# Fitting a helical minibinder to the pyruvate dehydrogenase complex repressor

This site on the pyruvate dehydrogenase complex repressor of Pseudomonadota posed a problem of mixed chemistry: a binder had to cover hydrophobic patches while accommodating the acids and arginines around them. All structures and binding outcomes here came from computational prediction rather than measurement.

Target sequence: MRVIPSTSPAESKDWKLSDQVYERILSKIVDGEFPENSKLPTEIELSKQLQVSRPVLRQALARLRQDEVISSRQGSGSYVMRRPAPQMLDFAPVGSIADIQRCFEFRAAVEGAAAALAAERRTEADLVNIENALKAMAVAIESGELGVEADEQFHAAIAEATANQFFVSTRASMLTQIQFGMSLTRNLSRIQTMERMIRVQKEHDQIFVAIRDRKPEQAQHQMRTHINNARLRVFEG

Starting minibinder, 78 residues in three helices: RDRRARLMREILKAVDFLRFIAEALAPANPELKDDLYAVLDRFRARRRSGKISDEEAFDQFREDFRAVLRKHVEQGLR

A model of the two together, with the target as the first chain:
Amino acid sequence: MRVIPSTSPAESKDWKLSDQVYERILSKIVDGEFPENSKLPTEIELSKQLQVSRPVLRQALARLRQDEVISSRQGSGSYVMRRPAPQMLDFAPVGSIADIQRCFEFRAAVEGAAAALAAERRTEADLVNIENALKAMAVAIESGELGVEADEQFHAAIAEATANQFFVSTRASMLTQIQFGMSLTRNLSRIQTMERMIRVQKEHDQIFVAIRDRKPEQAQHQMRTHINNARLRVFEG
Amino acid sequence: RDRRARLMREILKAVDFLRFIAEALAPANPELKDDLYAVLDRFRARRRSGKISDEEAFDQFREDFRAVLRKHVEQGLR
């Protein structure tokens, strides 16, 4: 019995034709040939433009819809989806780009002081809560998730460990700006998401150890370093 | 091939994010809007040229984007 004879170096030849069509349409969207919120050409027109059969095109379009690159509007055809406009409008307006830097600066001062106080005041229950956030981040890394909730849980647990409600409320008031910074890192960082999250987890662990061991100056230093590294991921890559 | 599709989806997300920043901050900073759209125009021109890979073009897009942010941070802190 013979299997297909070629040891095919032809991975591009083994591409499903629909995968190639998917990438061609996605490229046109990225290049602006199919603008955001615009109507795609009809299936017949696209089939002609791309010189592929309609079944192949339908398969590619279905995948584009599944990936939320395009959407169907009943009776009106397929449209390029706007991204990330609806969800991004929920960010409080940053008044200028300099406010991003000012926010990192403010965070370093406030969250650094919170880490120092947590190291002095933490209870064993506080350590359990901080450690649970570290475990949540480890789960996110294993699953390939972004770890946004685990990051927030970690910083919130440290604020609670200060036994000072003003640190808790101040941290809460910065959530929009913090989430905006995370979006900047996600879109601009050269470091792949998993490698970045592993580095963040190491930074979190160093902060936790300093708090556990009741070393306020070390906890403050590690927190400030962590926040400065986040700033560098935005501005330096 | 999922890797290429993933790259292109990451690119699309970053382009959309650039547009969001340009449009959300335009009333306060029209020069920022112009600078950001110039980044996008350069990116698209590089892709159309065919002279570099999509990964290289995206690296340059992100560096150009960061450079615009650094510029406007410096101007706004004065």
């Amino acid at each position: 019995m013979r299997v297909i004879p070629s040891t095919s170096p032809a991975e591009s030849k083994d591409w499903k034709l629909s995968d190639q069509v998917y990438e061609r349409i996605l490229s046109k969207i990225v290049d602006g040939e199919f603008p955001e919120n615009s109507k795609l050409p009809t299936e017949i027109e696209l089939s002609k433009q791309l010189q592929v059969s309609r079944p192949v095109l339908r398969q590619a379009l279905a995948r584009l819809r599944q990936d939320e690159v395009i959407s169907s509007r009943q009776g009106s055809g397929s449209y390029v989806m706007r991204r990330p406009a609806p969800q991004m409008l929920d960010f409080a307006p940053v008044g200028s780009i300099a406010d991003i830097q000012r926010c990192f600066e403010f965070r370093a001062a406030v969250e650094g002081a919170a880490a120092a106080l947590a190291a002095e005041r933490r209870t064993e229950a506080d350590l359990v809560n901080i450690e649970n956030a570290l475990k949540a981040m480890a789960v996110a890394i294993e699953s390939g998730e972004l770890g946004v909730e685990a990051d927030e849980q970690f910083h919130a647990a440290i604020a609670e460990a200060t036994a000072n409600q003003f640190f808790v409320s101040t941290r809460a008031s910065m959530l929009t700006q913090i989430q905006f910074g995370m979006s900047l890192t996600r879109n601009l960082s050269r470091i792949q998401t998993m490698e970045r999250m592993i580095r963040v987890q190491k930074e979190h662990d160093q902060i936790f150890v300093a708090i556990r061991d009741r070393k306020p100056e070390q906890a403050q230093h590690q927190m400030r370093t962590h926040i400065n590294n986040a700033r560098l991921r935005v501005f330096e890559g | 091939r999922d890797r290429r599709a993933r790259l292109m989806r990451e690119i699309l997300k970053a382009v959309d994010f650039l547009r969001f920043i340009a449009e959300a901050l335009a009333p306060a900073n029209p020069e920022l809007k112009d600078d950001l759209y110039a980044v996008l125009d350069r990116f698209r021109a590089r892709r159309r040229s065919g002279k570099i890979s999509d990964e290289e073009a995206f690296d340059q897009f992100r560096e150009d984007f960061r450079a615009v942010l650094r510029k406007h941070v410096e101007q706004g802190l004065r």

Each candidate was compared with its parent, the best design up to that point. Residues belong to the binder unless marked as the target's.

## Polar edges of the interface

K13N was predicted to be neutral. In helix 1, lysine had only grazed target R83 and N187. Asparagine hydrogen-bonded to that arginine and D16 gained a salt bridge to it, but other contacts were lost, and the starting design remained the parent.

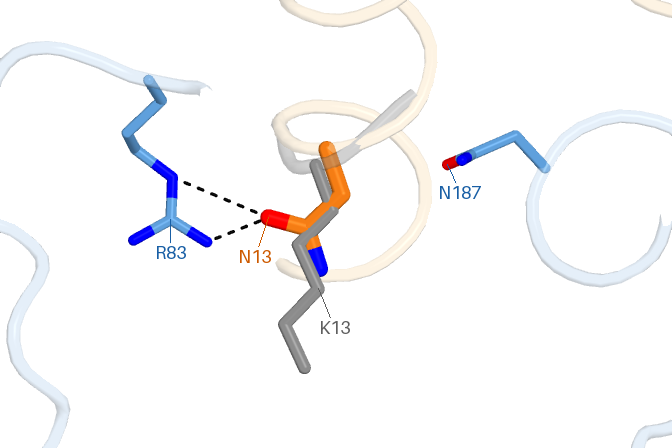
K13N beside target R83 and N187, with the old side chain gray, the new one orange and target residues blue. Only one of the repeated predictions is pictured each time, with dashes for its possible hydrogen bonds; some don't hold up in repeat predictions, and the text doesn't count them.

With R1K/R19K, predicted binding was unchanged. The first residue left target W15, and position 19 lost its salt bridge to target E36, suggesting that neither contact contributed much.

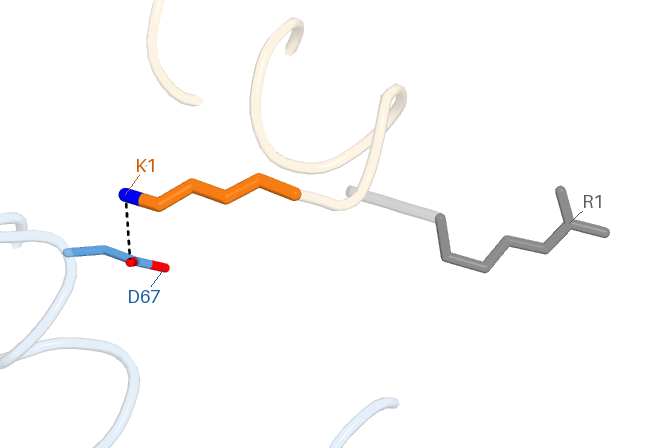
R1K and target D67, with the old binder superimposed on the new pose.

R1Y/V73K made no appreciable difference to the modelled interaction. Tyrosine lay against target D19 instead of target W15. In helix 3, lysine lost valine's contact with target I97 but still reached target Q101 and F235, perhaps through its aliphatic stem.

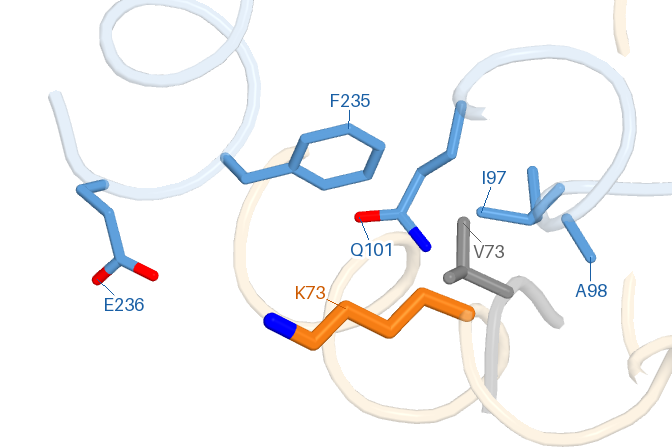
V73K among target I97, Q101 and F235.

D2W/R44Y also left predicted binding unchanged. Tryptophan gave up the N-terminal loop's salt bridge to target R63. In helix 2, arginine had hydrogen-bonded to the backbone of target V30 and D31; tyrosine kept the bond to the valine and leaned on the aspartate, which may have sufficed.

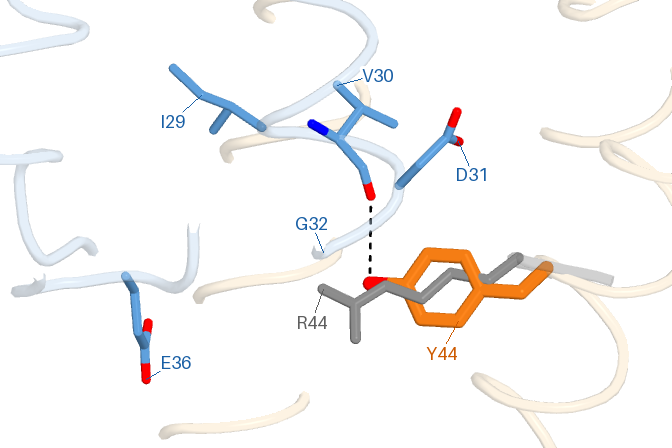
R44Y beside target V30, D31 and G32.

D2S/K13D gave a predicted gain and became the parent. Serine dropped the bridge to target R63, while D13 and D16 both formed salt bridges with target R83. Replacing a positive charge with a negative one beside that arginine was the likeliest benefit, although neither mutation was tested alone.

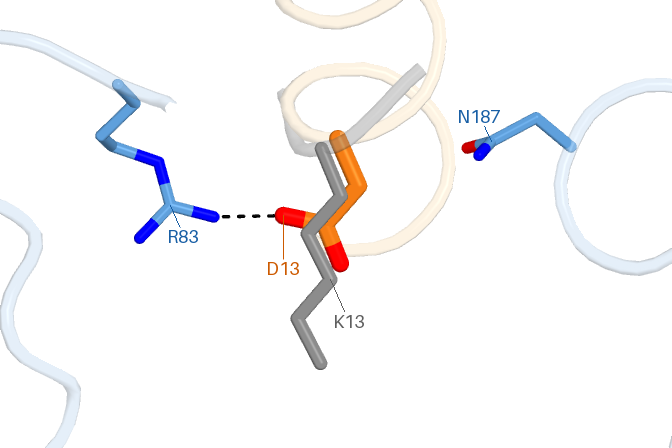
K13D beside target R83 and N187.

## Helix 1 and its neighbors

For R4H/R44F, predicted binding was weaker. Histidine lost the salt bridge to target E23. Phenylalanine rested against target V30 and D31 but, unlike arginine or tyrosine, had no side-chain donor for their backbone. R9 and R19 also lost salt bridges, so the cost may have been shared.

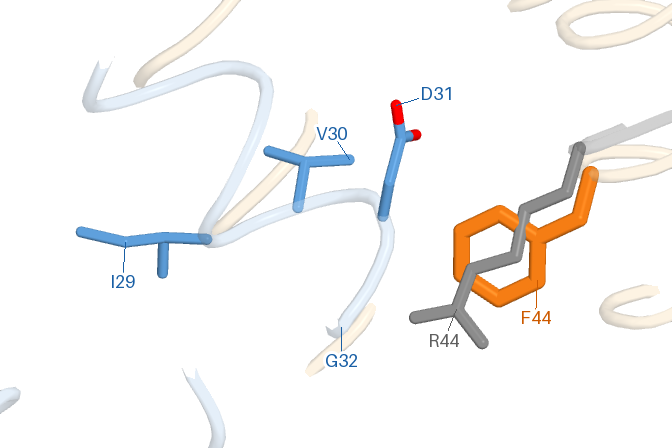
R44F with target I29, V30, D31 and G32.

R4A/F20G improved predicted binding and was carried forward. Alanine gave up the bridge to target E23, and glycine barely reached target L89 where phenylalanine had lain against target M88. S2 gained a hydrogen bond to target D19, but the contacts did not readily explain why smaller residues did better.

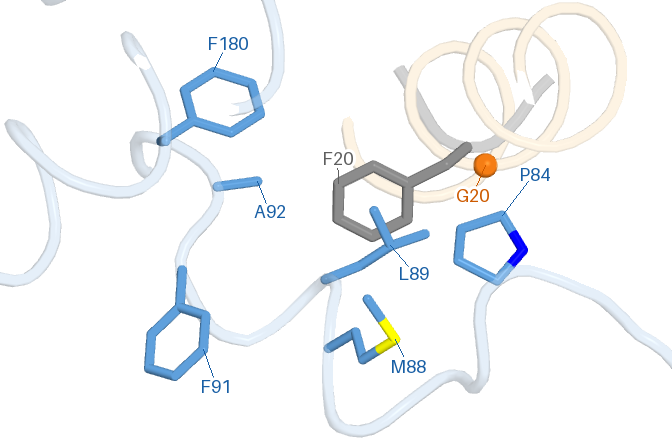
F20G with target M88, L89 and F91.

D16S/R44F brought a large predicted loss. Serine traded the salt bridge to target R83 for a hydrogen bond to target E36, and phenylalanine again removed the backbone bonds to target V30 and D31. Its presence in both weakened candidates suggested that those bonds mattered, with the missing charge at 16 perhaps adding to the damage.

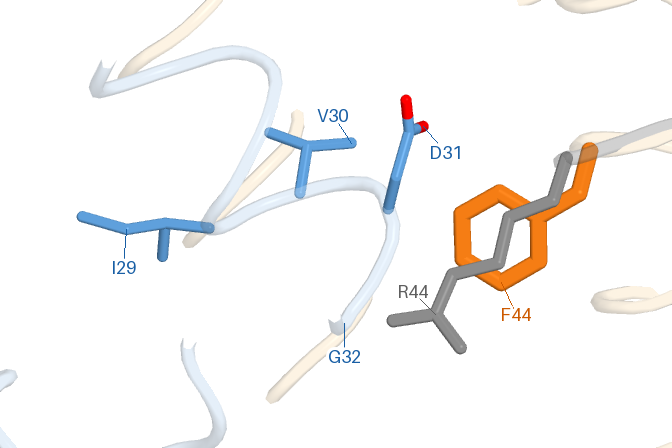
R44F in this candidate, beside target V30 and D31.

E23I/F65P was predicted to be strongly deleterious. Position 23, previously without a steady partner, merely brushed target R82. Proline removed the aromatic contact with target L188 and, lacking a backbone amide hydrogen, probably disturbed helix 3.

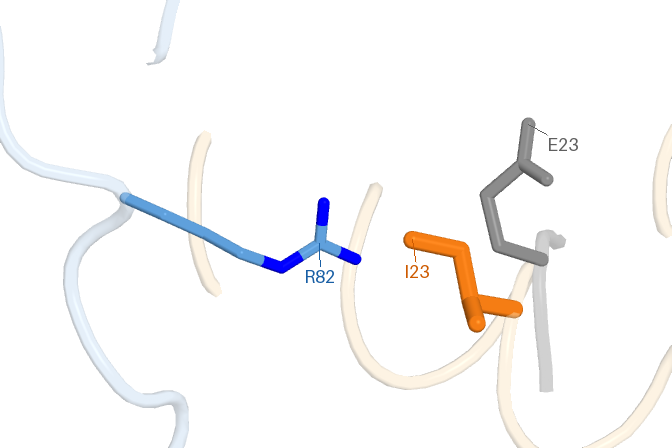
E23I near target R82.

A28V/D54N was neutral in the prediction, so the parent stayed. Valine just reached target G95, where alanine had made no lasting contact, and asparagine removed a negative charge near target E23. Any relief may have been small, or offset by L32 losing contact with target I97.

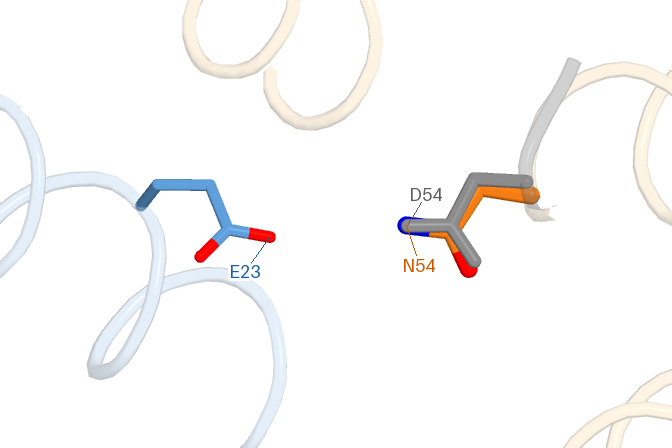
D54N near target E23.

## The hydrophobic patches

The modelled interaction got weaker with L12K/F43Y. Leucine had sat among target I29, V30 and V69. Lysine lay against target L26, I29 and V30, and D16 lost its bridge to target R83. Since tyrosine preserved phenylalanine's contact with target V30, the charge on a nonpolar surface was the more plausible cause.

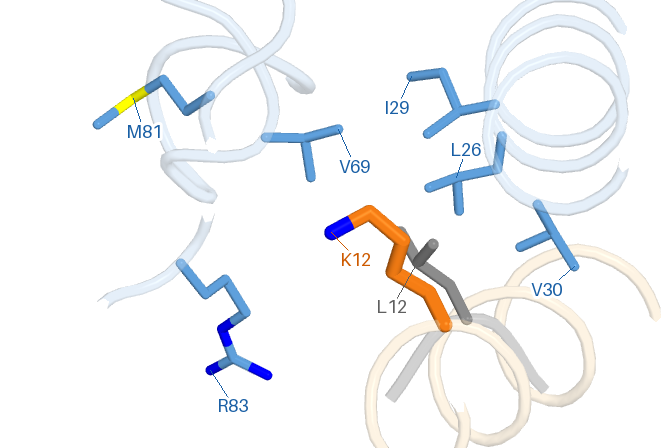
L12K among target L26, I29, V30, V69 and R83.

R19H/H72L reduced predicted binding. Position 19 lost its bridge to target E36, though earlier candidates had tolerated that. Leucine touched target I97 as histidine had, but L32 and L69 lost that partner, and L69 also left target F235. Looser packing there may have explained the result.

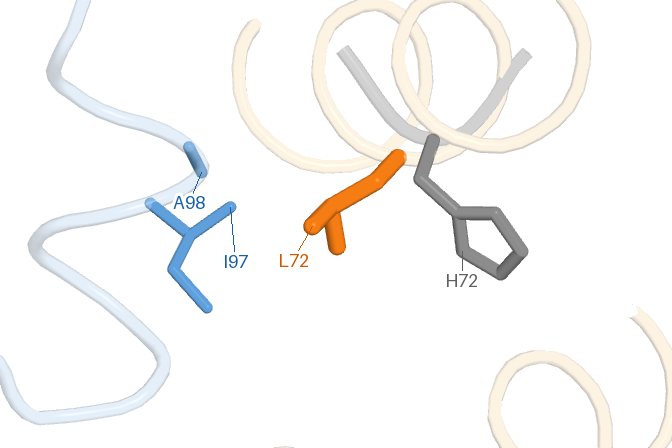
H72L beside target I97 and A98.

Predicted binding was much weaker for L25R/L69G. Both leucines had covered target I97, and L69 also met target F235. Arginine found no steady partner and glycine scarcely reached either residue, presumably leaving this hydrophobic patch poorly covered.

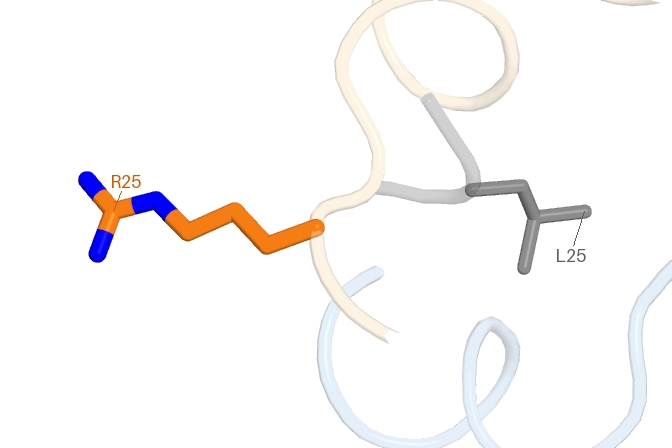
L25R, with the old binder superimposed on the new pose.

## The N-terminus and helix 3

R1A was predicted to be beneficial and became the parent. By then, R1 had been forming a salt bridge with target D67 while lying close to target R63. Alanine only brushed target W15, D19 and R63, so relief of charge repulsion may have outweighed the lost bridge.

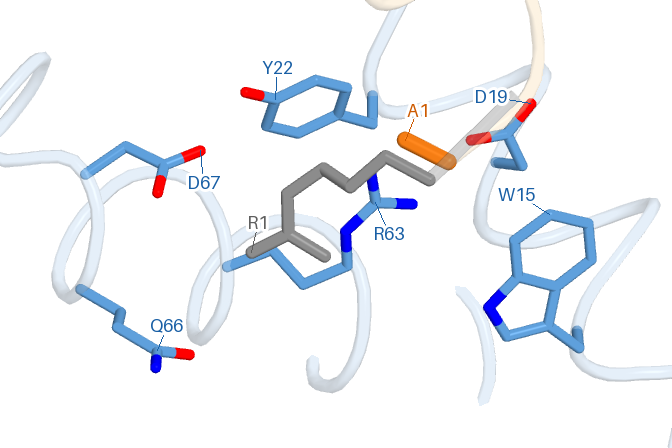
R1A with target W15, D19, R63 and D67.

R62H/L69P greatly weakened the modelled interaction. Histidine moved a backbone hydrogen bond from target S189 to target L188, while proline still touched target I97 and F235. The contacts alone explained little; proline straining helix 3 was a reasonable inference.

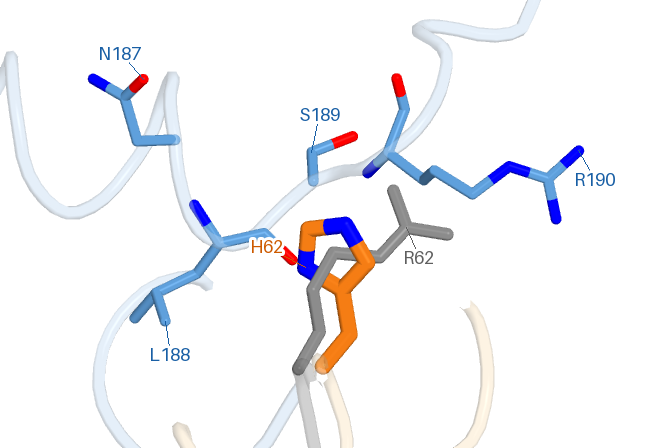
R62H beside target L188, S189 and R190.

A14L/R66L produced a large predicted loss. L14 made fuller contact with target N187 than alanine had. At 66, leucine still touched target L188 but lost arginine's hydrogen bond to its backbone and the reach to target F235, E236 and G237. R62 also lost its backbone bond, suggesting that this region needed a long hydrogen-bond donor.

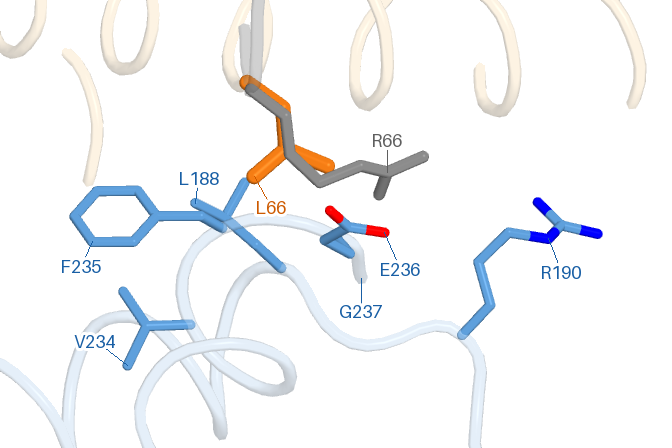
R66L with target L188, F235, E236 and G237.

## The interface as a whole

The best design carried R1A/D2S/R4A/K13D/F20G. Its predicted binding was far stronger than the starting design's, and its interface was modelled with confidence.

Final sequence: ASRAARLMREILDAVDFLRGIAEALAPANPELKDDLYAVLDRFRARRRSGKISDEEAFDQFREDFRAVLRKHVEQGLR

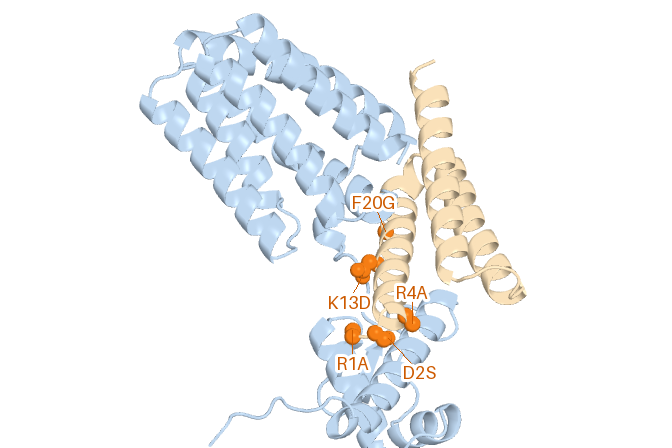
The final complex, with the target pale blue, the binder pale orange and side chains that differ from the start as orange spheres.

The predictions favored nonpolar side chains over the target's hydrophobic patches: L12 against target I29, V30 and V69, F65 against target L188, and L69 against target I97 and F235. M8, F17 and I21 also covered hydrophobic surface but were never varied. Around these patches, the preference was for acids at 13 and 16 facing target R83, and hydrogen-bond donors at 44, 62 and 66 able to reach the target's backbone. Small residues suited positions 1, 2, 4 and 20.

The predictions argued against proline in helix 3, positive charge at 12 or 25, glycine at 69, and purely nonpolar side chains at 44 or 66. Most of these preferences were inferred from paired mutations; among the predicted gains, only R1A was isolated.